Interviewer: A methionine on one of the target's helices meets three side chains of the starting nanobody at once. The target is an EthD family reductase from a Chloroflexota bacterium.

Its sequence is: MPPWDVACYNCGRWRQRRQAWHCNCSDKLTGGRRMVKEMVLVKRKPGLSREEFIRQYEEVMAPLMLKHCPGIKKYARNYVRTKLMAPPGMEELEFDCITEVWYESKEAFKAFAEFAMSDQGKVIFDTEETFMDTSKTIAVLMEEKVT

The starting nanobody, numbered sequentially rather than by an antibody scheme, is: QVQLQESGGGLVQAGGSLTLSCAVSGLTSEIELTGWFRQAPGKEREFVAAIDGIFDSTYYTDSVKGRFTISRDNAKNTVFLQMNSLKPEDTAVYYCAASGNLGGSGAFLPNFYDYWGQGTQVTVSS

Computed backbone of the complex, before any changes:
Amino acid sequence: MPPWDVACYNCGRWRQRRQAWHCNCSDKLTGGRRMVKEMVLVKRKPGLSREEFIRQYEEVMAPLMLKHCPGIKKYARNYVRTKLMAPPGMEELEFDCITEVWYESKEAFKAFAEFAMSDQGKVIFDTEETFMDTSKTIAVLMEEKVT
Amino acid sequence: QVQLQESGGGLVQAGGSLTLSCAVSGLTSEIELTGWFRQAPGKEREFVAAIDGIFDSTYYTDSVKGRFTISRDNAKNTVFLQMNSLKPEDTAVYYCAASGNLGGSGAFLPNFYDYWGQGTQVTVSS
């Protein structure tokens, strides 16, 4: 287990094997316990306008997430406005929004994942299906480095 | 390639127990989530339980919570489903399934999983 705050910044990499890992360090740059950052690349459902996609995300999905995941410390939906650069042949982006979620701890992330896979949490997926192209959704945990 | 091989199915009386095993082989480093589905005659394949390789989190459908336990061998290549207090409605073909994705919304659906075993029959008699 990494011994303190630099190592805890890498908590997005939990091991499959049982390890005696825990994070008891203080991250001085983030002011506290070891956070987990998720990024989600979201493509809007085919046929949905940009305005309708934003409305559904802001008015339906975001409140639903906040209701069911009290461990979210920051939740940002970054809607693509202007493409600055893409290689030739990649003119159509495979996402319309980059969503960032900061969970207060790995336990908060795990609790939400457990909810989302429970019978009660099926509402999360069902709501996503109304406005997202879930076949193109990419979710990743981040190892964040800042200057 | 990943291959999954189930074992441990059989006939058991109501109230009894069985342990299912899923041996995982091949490119196992590509697997992040392993679990069990079941299919009763005339019904769709339904999620039962899963265990992730990153957080050691376990997930269960409501109807099996408290009765079934999913676990992983310390040798890392076998996942178990301990089924206790079995009921006739648990009768089904049980399939081991695995995904290169860690989990999340939608992981209760069969199309989230890339690899499947052949299935093993569990029959619970009255």

How do they fit together?

Designer: Every structure and outcome here is computed, with no experiment behind it. That methionine is the target's Met117, touched by the binder's Phe47, Tyr59 and Ala107. CDR2 also reaches the target's Phe109, Lys110 and Leu141, while CDR3 covers its Phe125. This design is our first reference, and every edit is to the binder.

Interviewer: Does Ser105 to Arg outperform the reference?

Designer: No, it is predicted to bind far worse. Ser105, in CDR3, packs against the target's Ile124 and Phe125 and hydrogen-bonds to Glu128. Arginine could pair with that glutamate, yet no reliable pose emerges. Perhaps the loop, as it stands, cannot accommodate it.

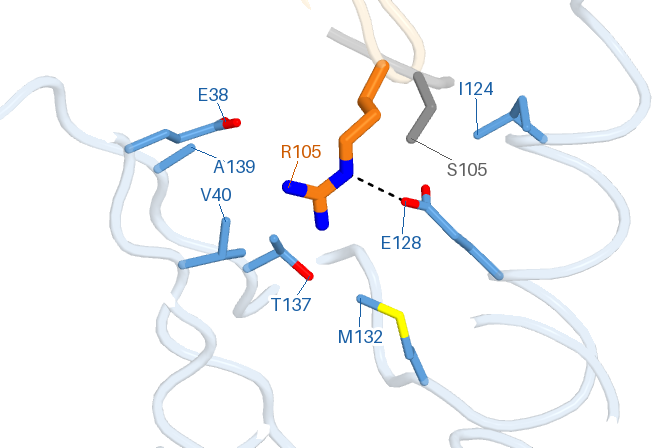
Ser105 to Arg near the target's Ile124 and Glu128, with the old side chain gray, the new one orange and target residues blue. Here and below, any dashes link polar atoms that lie close in one sampled model; some don't hold up in repeat predictions, and the text doesn't count them.

Interviewer: Ala50 to Val, Tyr59 to Thr and Ser105 to Asp: tighter, looser or the same?

Designer: Much looser, by prediction, with no dependable pose. In CDR2, Ala50 only grazes the target's Met117, but Tyr59 covers Ala113, Glu114 and Met117, a span too wide for threonine. Aspartate may also repel the target's Glu128.

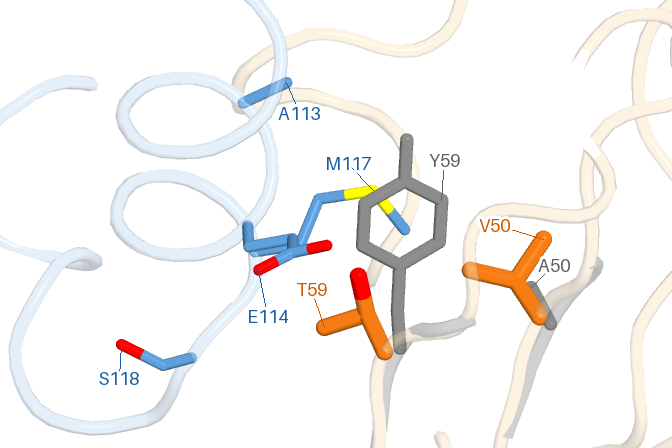
Tyr59 to Thr and Ala50 to Val, overlaid on the earlier pose by the target's Ala113, Glu114 and Met117.

Interviewer: Should I worry about Gly53 to Ser, Ile54 to Phe, Asn101 to Val and Ala107 to Phe?

Designer: Yes, predicted binding falls sharply, and the placement becomes uncertain. Gly53 and Asn101 have no lasting contacts, whereas Ile54 rests on the target's Trp14 and Ala107 on its Met117. Added bulk may crowd the fit, but no edit can be singled out.

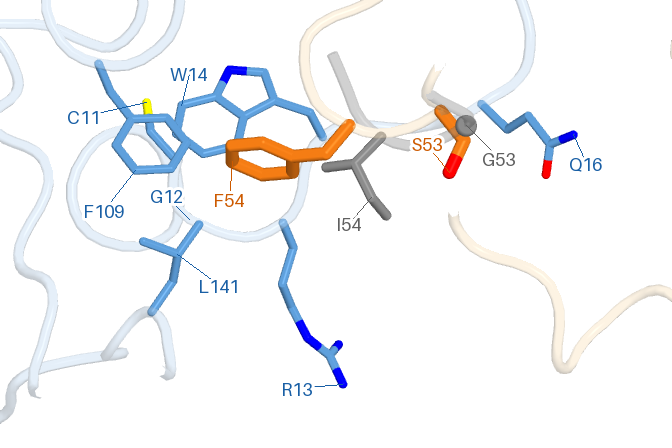
Ile54 to Phe and Gly53 to Ser, overlaid on the earlier pose near the target's Trp14 and Leu141.

Interviewer: Are Phe55 to Tyr, Asp56 to Tyr and Gly106 to Ser favourable?

Designer: No, they are computed to be strongly unfavourable. Phe55 lies against the target's Phe109, Lys110 and Leu141, Asp56 has no steady partner, and Gly106 skims the target's Phe125. Without a credible new pose, the contacts leave the cause open.

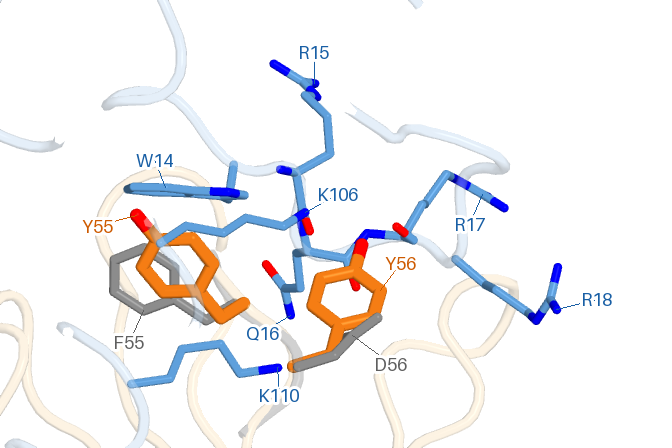
Phe55 to Tyr and Asp56 to Tyr, overlaid on the earlier pose near the target's Lys106 and Lys110.

Interviewer: Are Phe55 to His, Ser105 to Trp and Phe108 to Tyr bad news?

Designer: Yes, modelled binding suffers badly, and no pose is trustworthy. Histidine makes the ring at 55 more polar, tryptophan replaces the serine bonded to the target's Glu128, and Phe108 gains a hydroxyl where it meets the target's Lys122 and Phe125. Any of these might contribute.

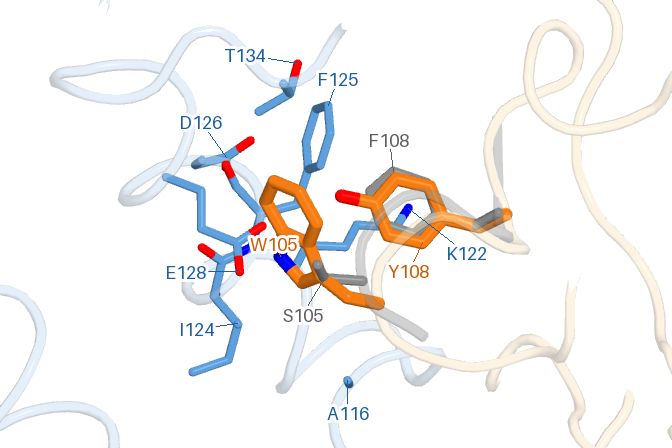
Ser105 to Trp and Phe108 to Tyr, overlaid on the earlier pose near the target's Lys122, Phe125 and Glu128.

Interviewer: Does a candidate with Leu33 to Phe, Gly106 to Pro and Phe108 to Trp beat the reference?

Designer: No, it is expected to fall far short, without a convincing pose. Leu33, in CDR1, just brushes the target's Met117, while residues 106 and 108 adjoin its Phe125. Proline's rigidity or the larger rings may distort the loops.

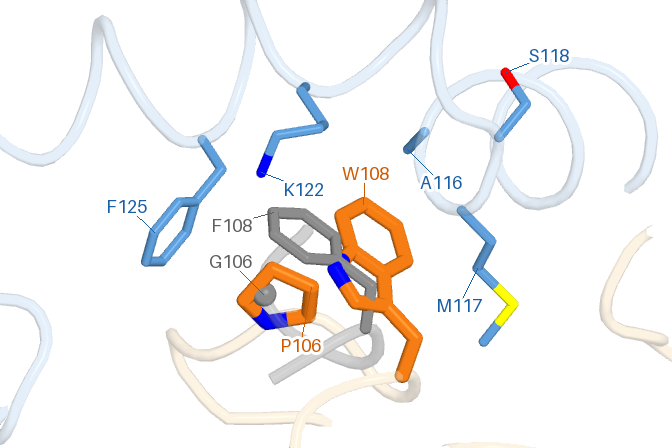
Phe108 to Trp and Gly106 to Pro near the target's Met117, Lys122 and Phe125.

Interviewer: What is the verdict on Ile54 to Tyr?

Designer: Tighter, in the prediction. The pose shifts, and this CDR2 position trades the target's Trp14 for its Leu141, on a strand. The ring plausibly gives that leucine a broad surface to pack against. This single edit makes the new reference.

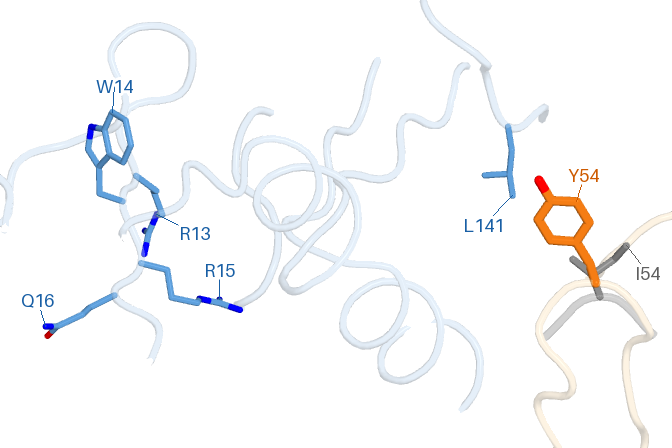
Ile54 to Tyr near the target's Trp14 and Leu141.

Interviewer: Could Phe55 to Val, Ser57 to Glu, Tyr59 to Lys and Ser105 to Pro wreck binding?

Designer: Yes, it is predicted to worsen greatly, with no settled pose. Two CDR2 rings go, including Phe55, which now also touches the target's Lys106. Proline cannot reproduce serine's hydrogen bond to the target's Glu128. Those losses probably outweigh any attraction between Glu57 and the target's Lys110, where Ser57 packs.

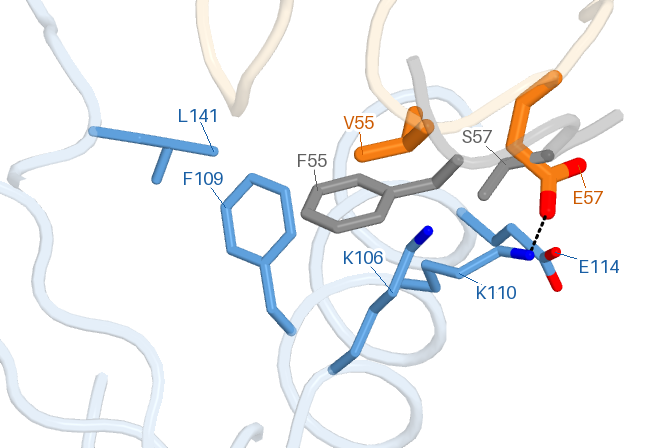
Phe55 to Val and Ser57 to Glu near the target's Phe109, Lys110 and Leu141.

Interviewer: Do Phe55 to Tyr, Ser105 to Arg, Gly106 to Trp and Ala107 to Ile make a favourable set?

Designer: Yes, predicted binding improves, and this becomes the reference. Arg105 turns the hydrogen bond with the target's Glu128 into a salt bridge and packs on its Phe112 and Ala116. Trp106 reaches the target's Ala139, and Ile107 stays on Met117. Tyr55 keeps the target's Lys106, Phe109 and Leu141, while the backbone bond to Lys110 passes from residue 55 to the binder's Thr58. The binder's Leu102 now meets Leu141 too.

Arg105 alone fares badly in the starting design, so its value seems to depend on its surroundings.

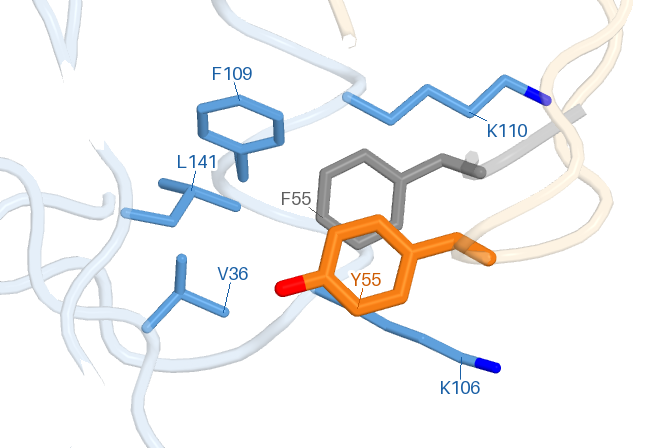
Phe55 to Tyr beside the target's Lys106, Phe109 and Leu141.

Interviewer: Are Tyr55 to Arg, Leu102 to Asp and Gly104 to Gln bad news?

Designer: Yes, computed binding drops steeply. The pose shifts, Arg55 and Asp102 find no stable partners, and Tyr54 leaves the target's Leu141. Gln104 grazes the target's Met117 instead of Phe109 and Ala113. Charges seem ill suited to the greasy patch around Leu141, and a new salt bridge from the binder's Lys65 to the target's Asp119 does not compensate.

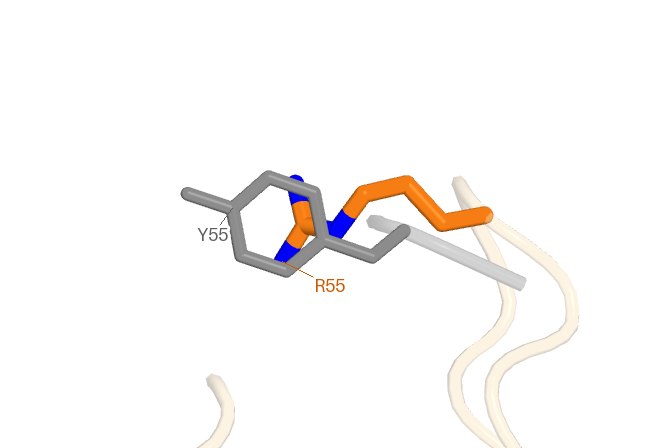
Tyr55 to Arg, with the old binder overlaid on the new pose and no target residue close enough to draw.

Interviewer: Do Tyr55 to Arg, Tyr59 to Arg and Arg105 to Ile outperform the reference?

Designer: No, they underperform heavily in the prediction, and the binder sits differently. Position 55 moves to the target's Glu114, and 59 leaves its Lys110 for Ala116, Met117 and Lys122. Ile105 touches the target's Ile124 but cannot form the salt bridge. Losing both ring packing and charge pairing is the likely cost.

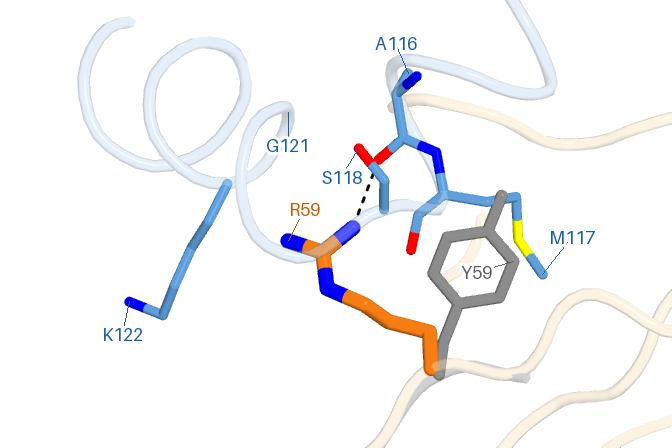
Tyr59 to Arg near the target's Ala116, Met117 and Lys122, with the old binder overlaid on the new pose.

Interviewer: Asp52 to Glu, Gly53 to Ser and Asn111 to Arg: tighter, looser or unchanged?

Designer: Tighter, as modelled, so all three enter the reference. None of these CDR2 and CDR3 positions steadily touches the target before or after, and Ile107 even loses the target's Met117. The contacts do not explain the gain, though loop shape might.

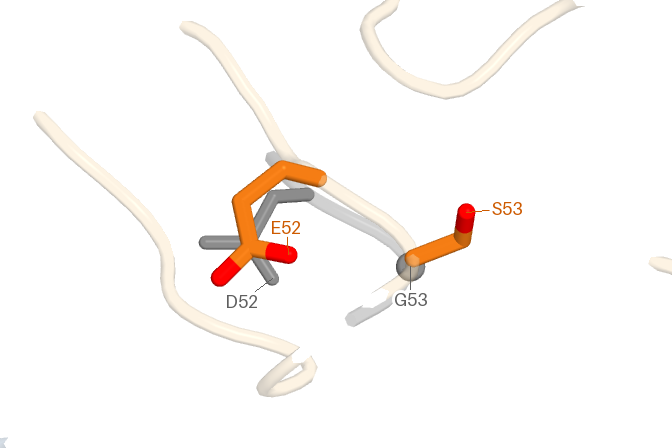
Gly53 to Ser and Asp52 to Glu, with no target residue close enough to draw.

Interviewer: Should Tyr55 to Trp, Leu102 to Tyr and Arg105 to Lys concern me?

Designer: Yes, binding is expected to worsen. Trp55 adds the target's Val36, and Tyr102 adds its Phe109. Lys105 keeps the salt bridge but swaps the target's Phe112 and Ala113 for Ala116 and Phe125. Arginine's flat end may fit better, or the larger rings may crowd each other.

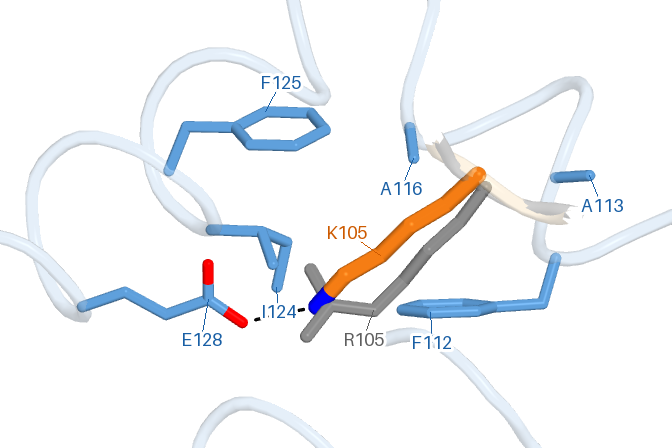
Arg105 to Lys near the target's Phe112, Phe125 and Glu128.

Interviewer: Are Tyr55 to Phe, Ser57 to Asn, Trp106 to Arg and Phe108 to Ile favourable?

Designer: No, the prediction is far worse. Phe55 retains its partners and adds the target's Val36, Asn57 stays on its Lys110, and Ile108 on its Met117 and Phe125. Arg106 gives up the target's Ala139 for a salt bridge with Glu128. I suspect the missing tryptophan, though the edits are not separated.

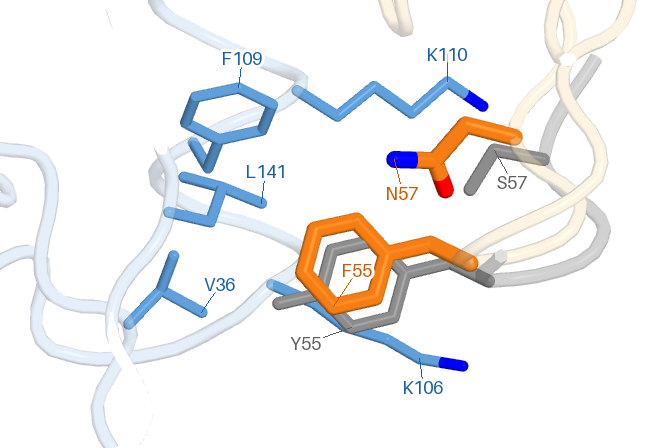
Tyr55 to Phe and Ser57 to Asn near the target's Val36, Phe109 and Lys110.

Interviewer: Is Trp106 to Ile bad news?

Designer: Yes, predicted binding suffers greatly. Tryptophan packs on the target's Ala139, whereas isoleucine merely brushes its Phe125. This edit stands alone, and it suggests that being hydrophobic is not enough: the side chain needs the size to reach that strand.

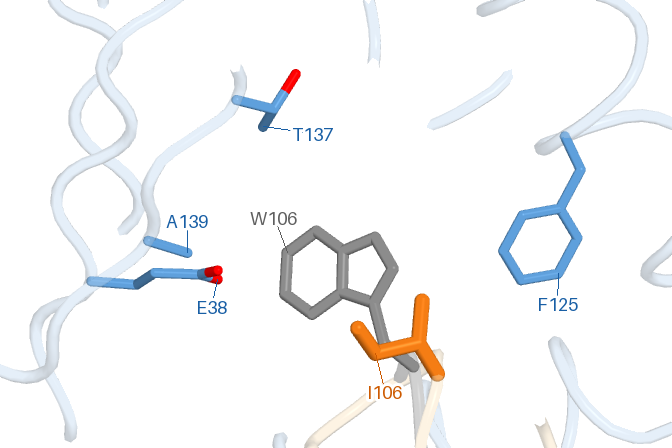
Trp106 to Ile near the target's Phe125 and Ala139.

Interviewer: Do Tyr54 to Phe, Leu102 to Trp, Gly104 to Ala and Phe108 to Met beat the reference?

Designer: No, they are computed to do far worse. Phe54 and Met108 keep their partners, Trp102 adds the target's Phe109 and Lys110, and Ala104 packs on that Phe109. But Tyr55 loses the target's Leu141, Thr58 loses its backbone bond, and the binder's Asp62 nears the like-charged target Asp119. The added bulk may displace CDR2.

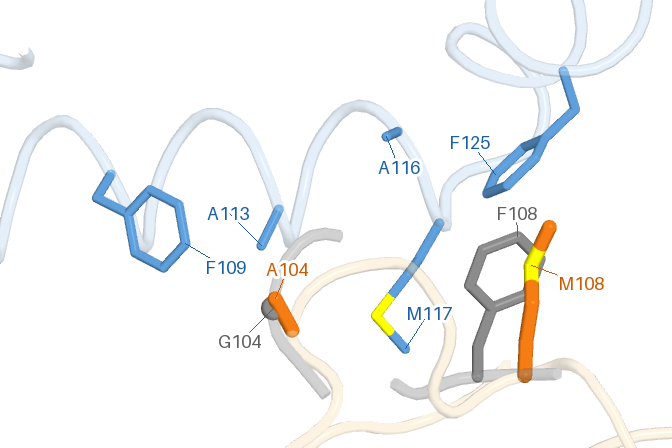
Phe108 to Met and Gly104 to Ala near the target's Phe109, Met117 and Phe125.

Interviewer: Which design comes out best?

Designer: The one carrying Glu52, Ser53, Tyr54, Tyr55, Arg105, Trp106, Ile107 and Arg111. It is predicted to bind far better than the start, with a confidently modelled interface.

Its sequence is: QVQLQESGGGLVQAGGSLTLSCAVSGLTSEIELTGWFRQAPGKEREFVAAIESYYDSTYYTDSVKGRFTISRDNAKNTVFLQMNSLKPEDTAVYYCAASGNLGGRWIFLPRFYDYWGQGTQVTVSS

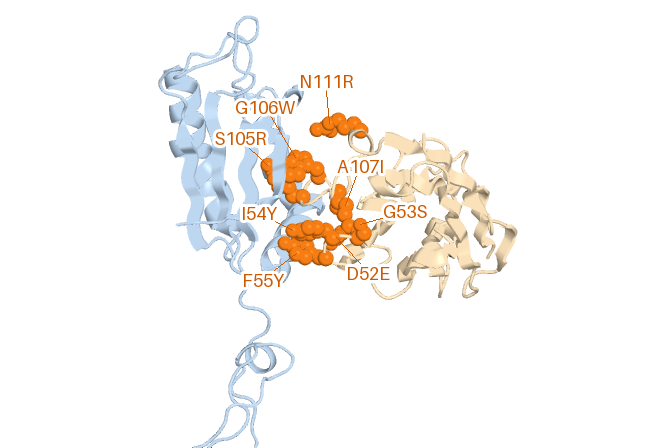
The final complex, with the target pale blue, the binder pale orange and side chains that differ from the start as orange spheres.

Interviewer: What does this target want from a binder?

Designer: The predictions favour tyrosines at binder positions 54 and 55 and leucine at 102, gathered around the target's Leu141, with Tyr55 also covering its Phe109 and Lys106. In CDR3, they favour tryptophan at 106 reaching the target's Ala139, alongside arginine at 105 pairing with its Glu128. The binder's Ser57, Thr58 backbone and Tyr59 hold the target's Lys110, while its Phe47 and Phe108 cover the target's Met117. Only Tyr54 and Trp106 have support from single edits.

The predictions discourage replacing Trp106 with something smaller and, less certainly, putting charge at 55 or 102 or enlarging 102. Extra contacts alone are a poor guide, since several candidates gain them and still lose predicted affinity.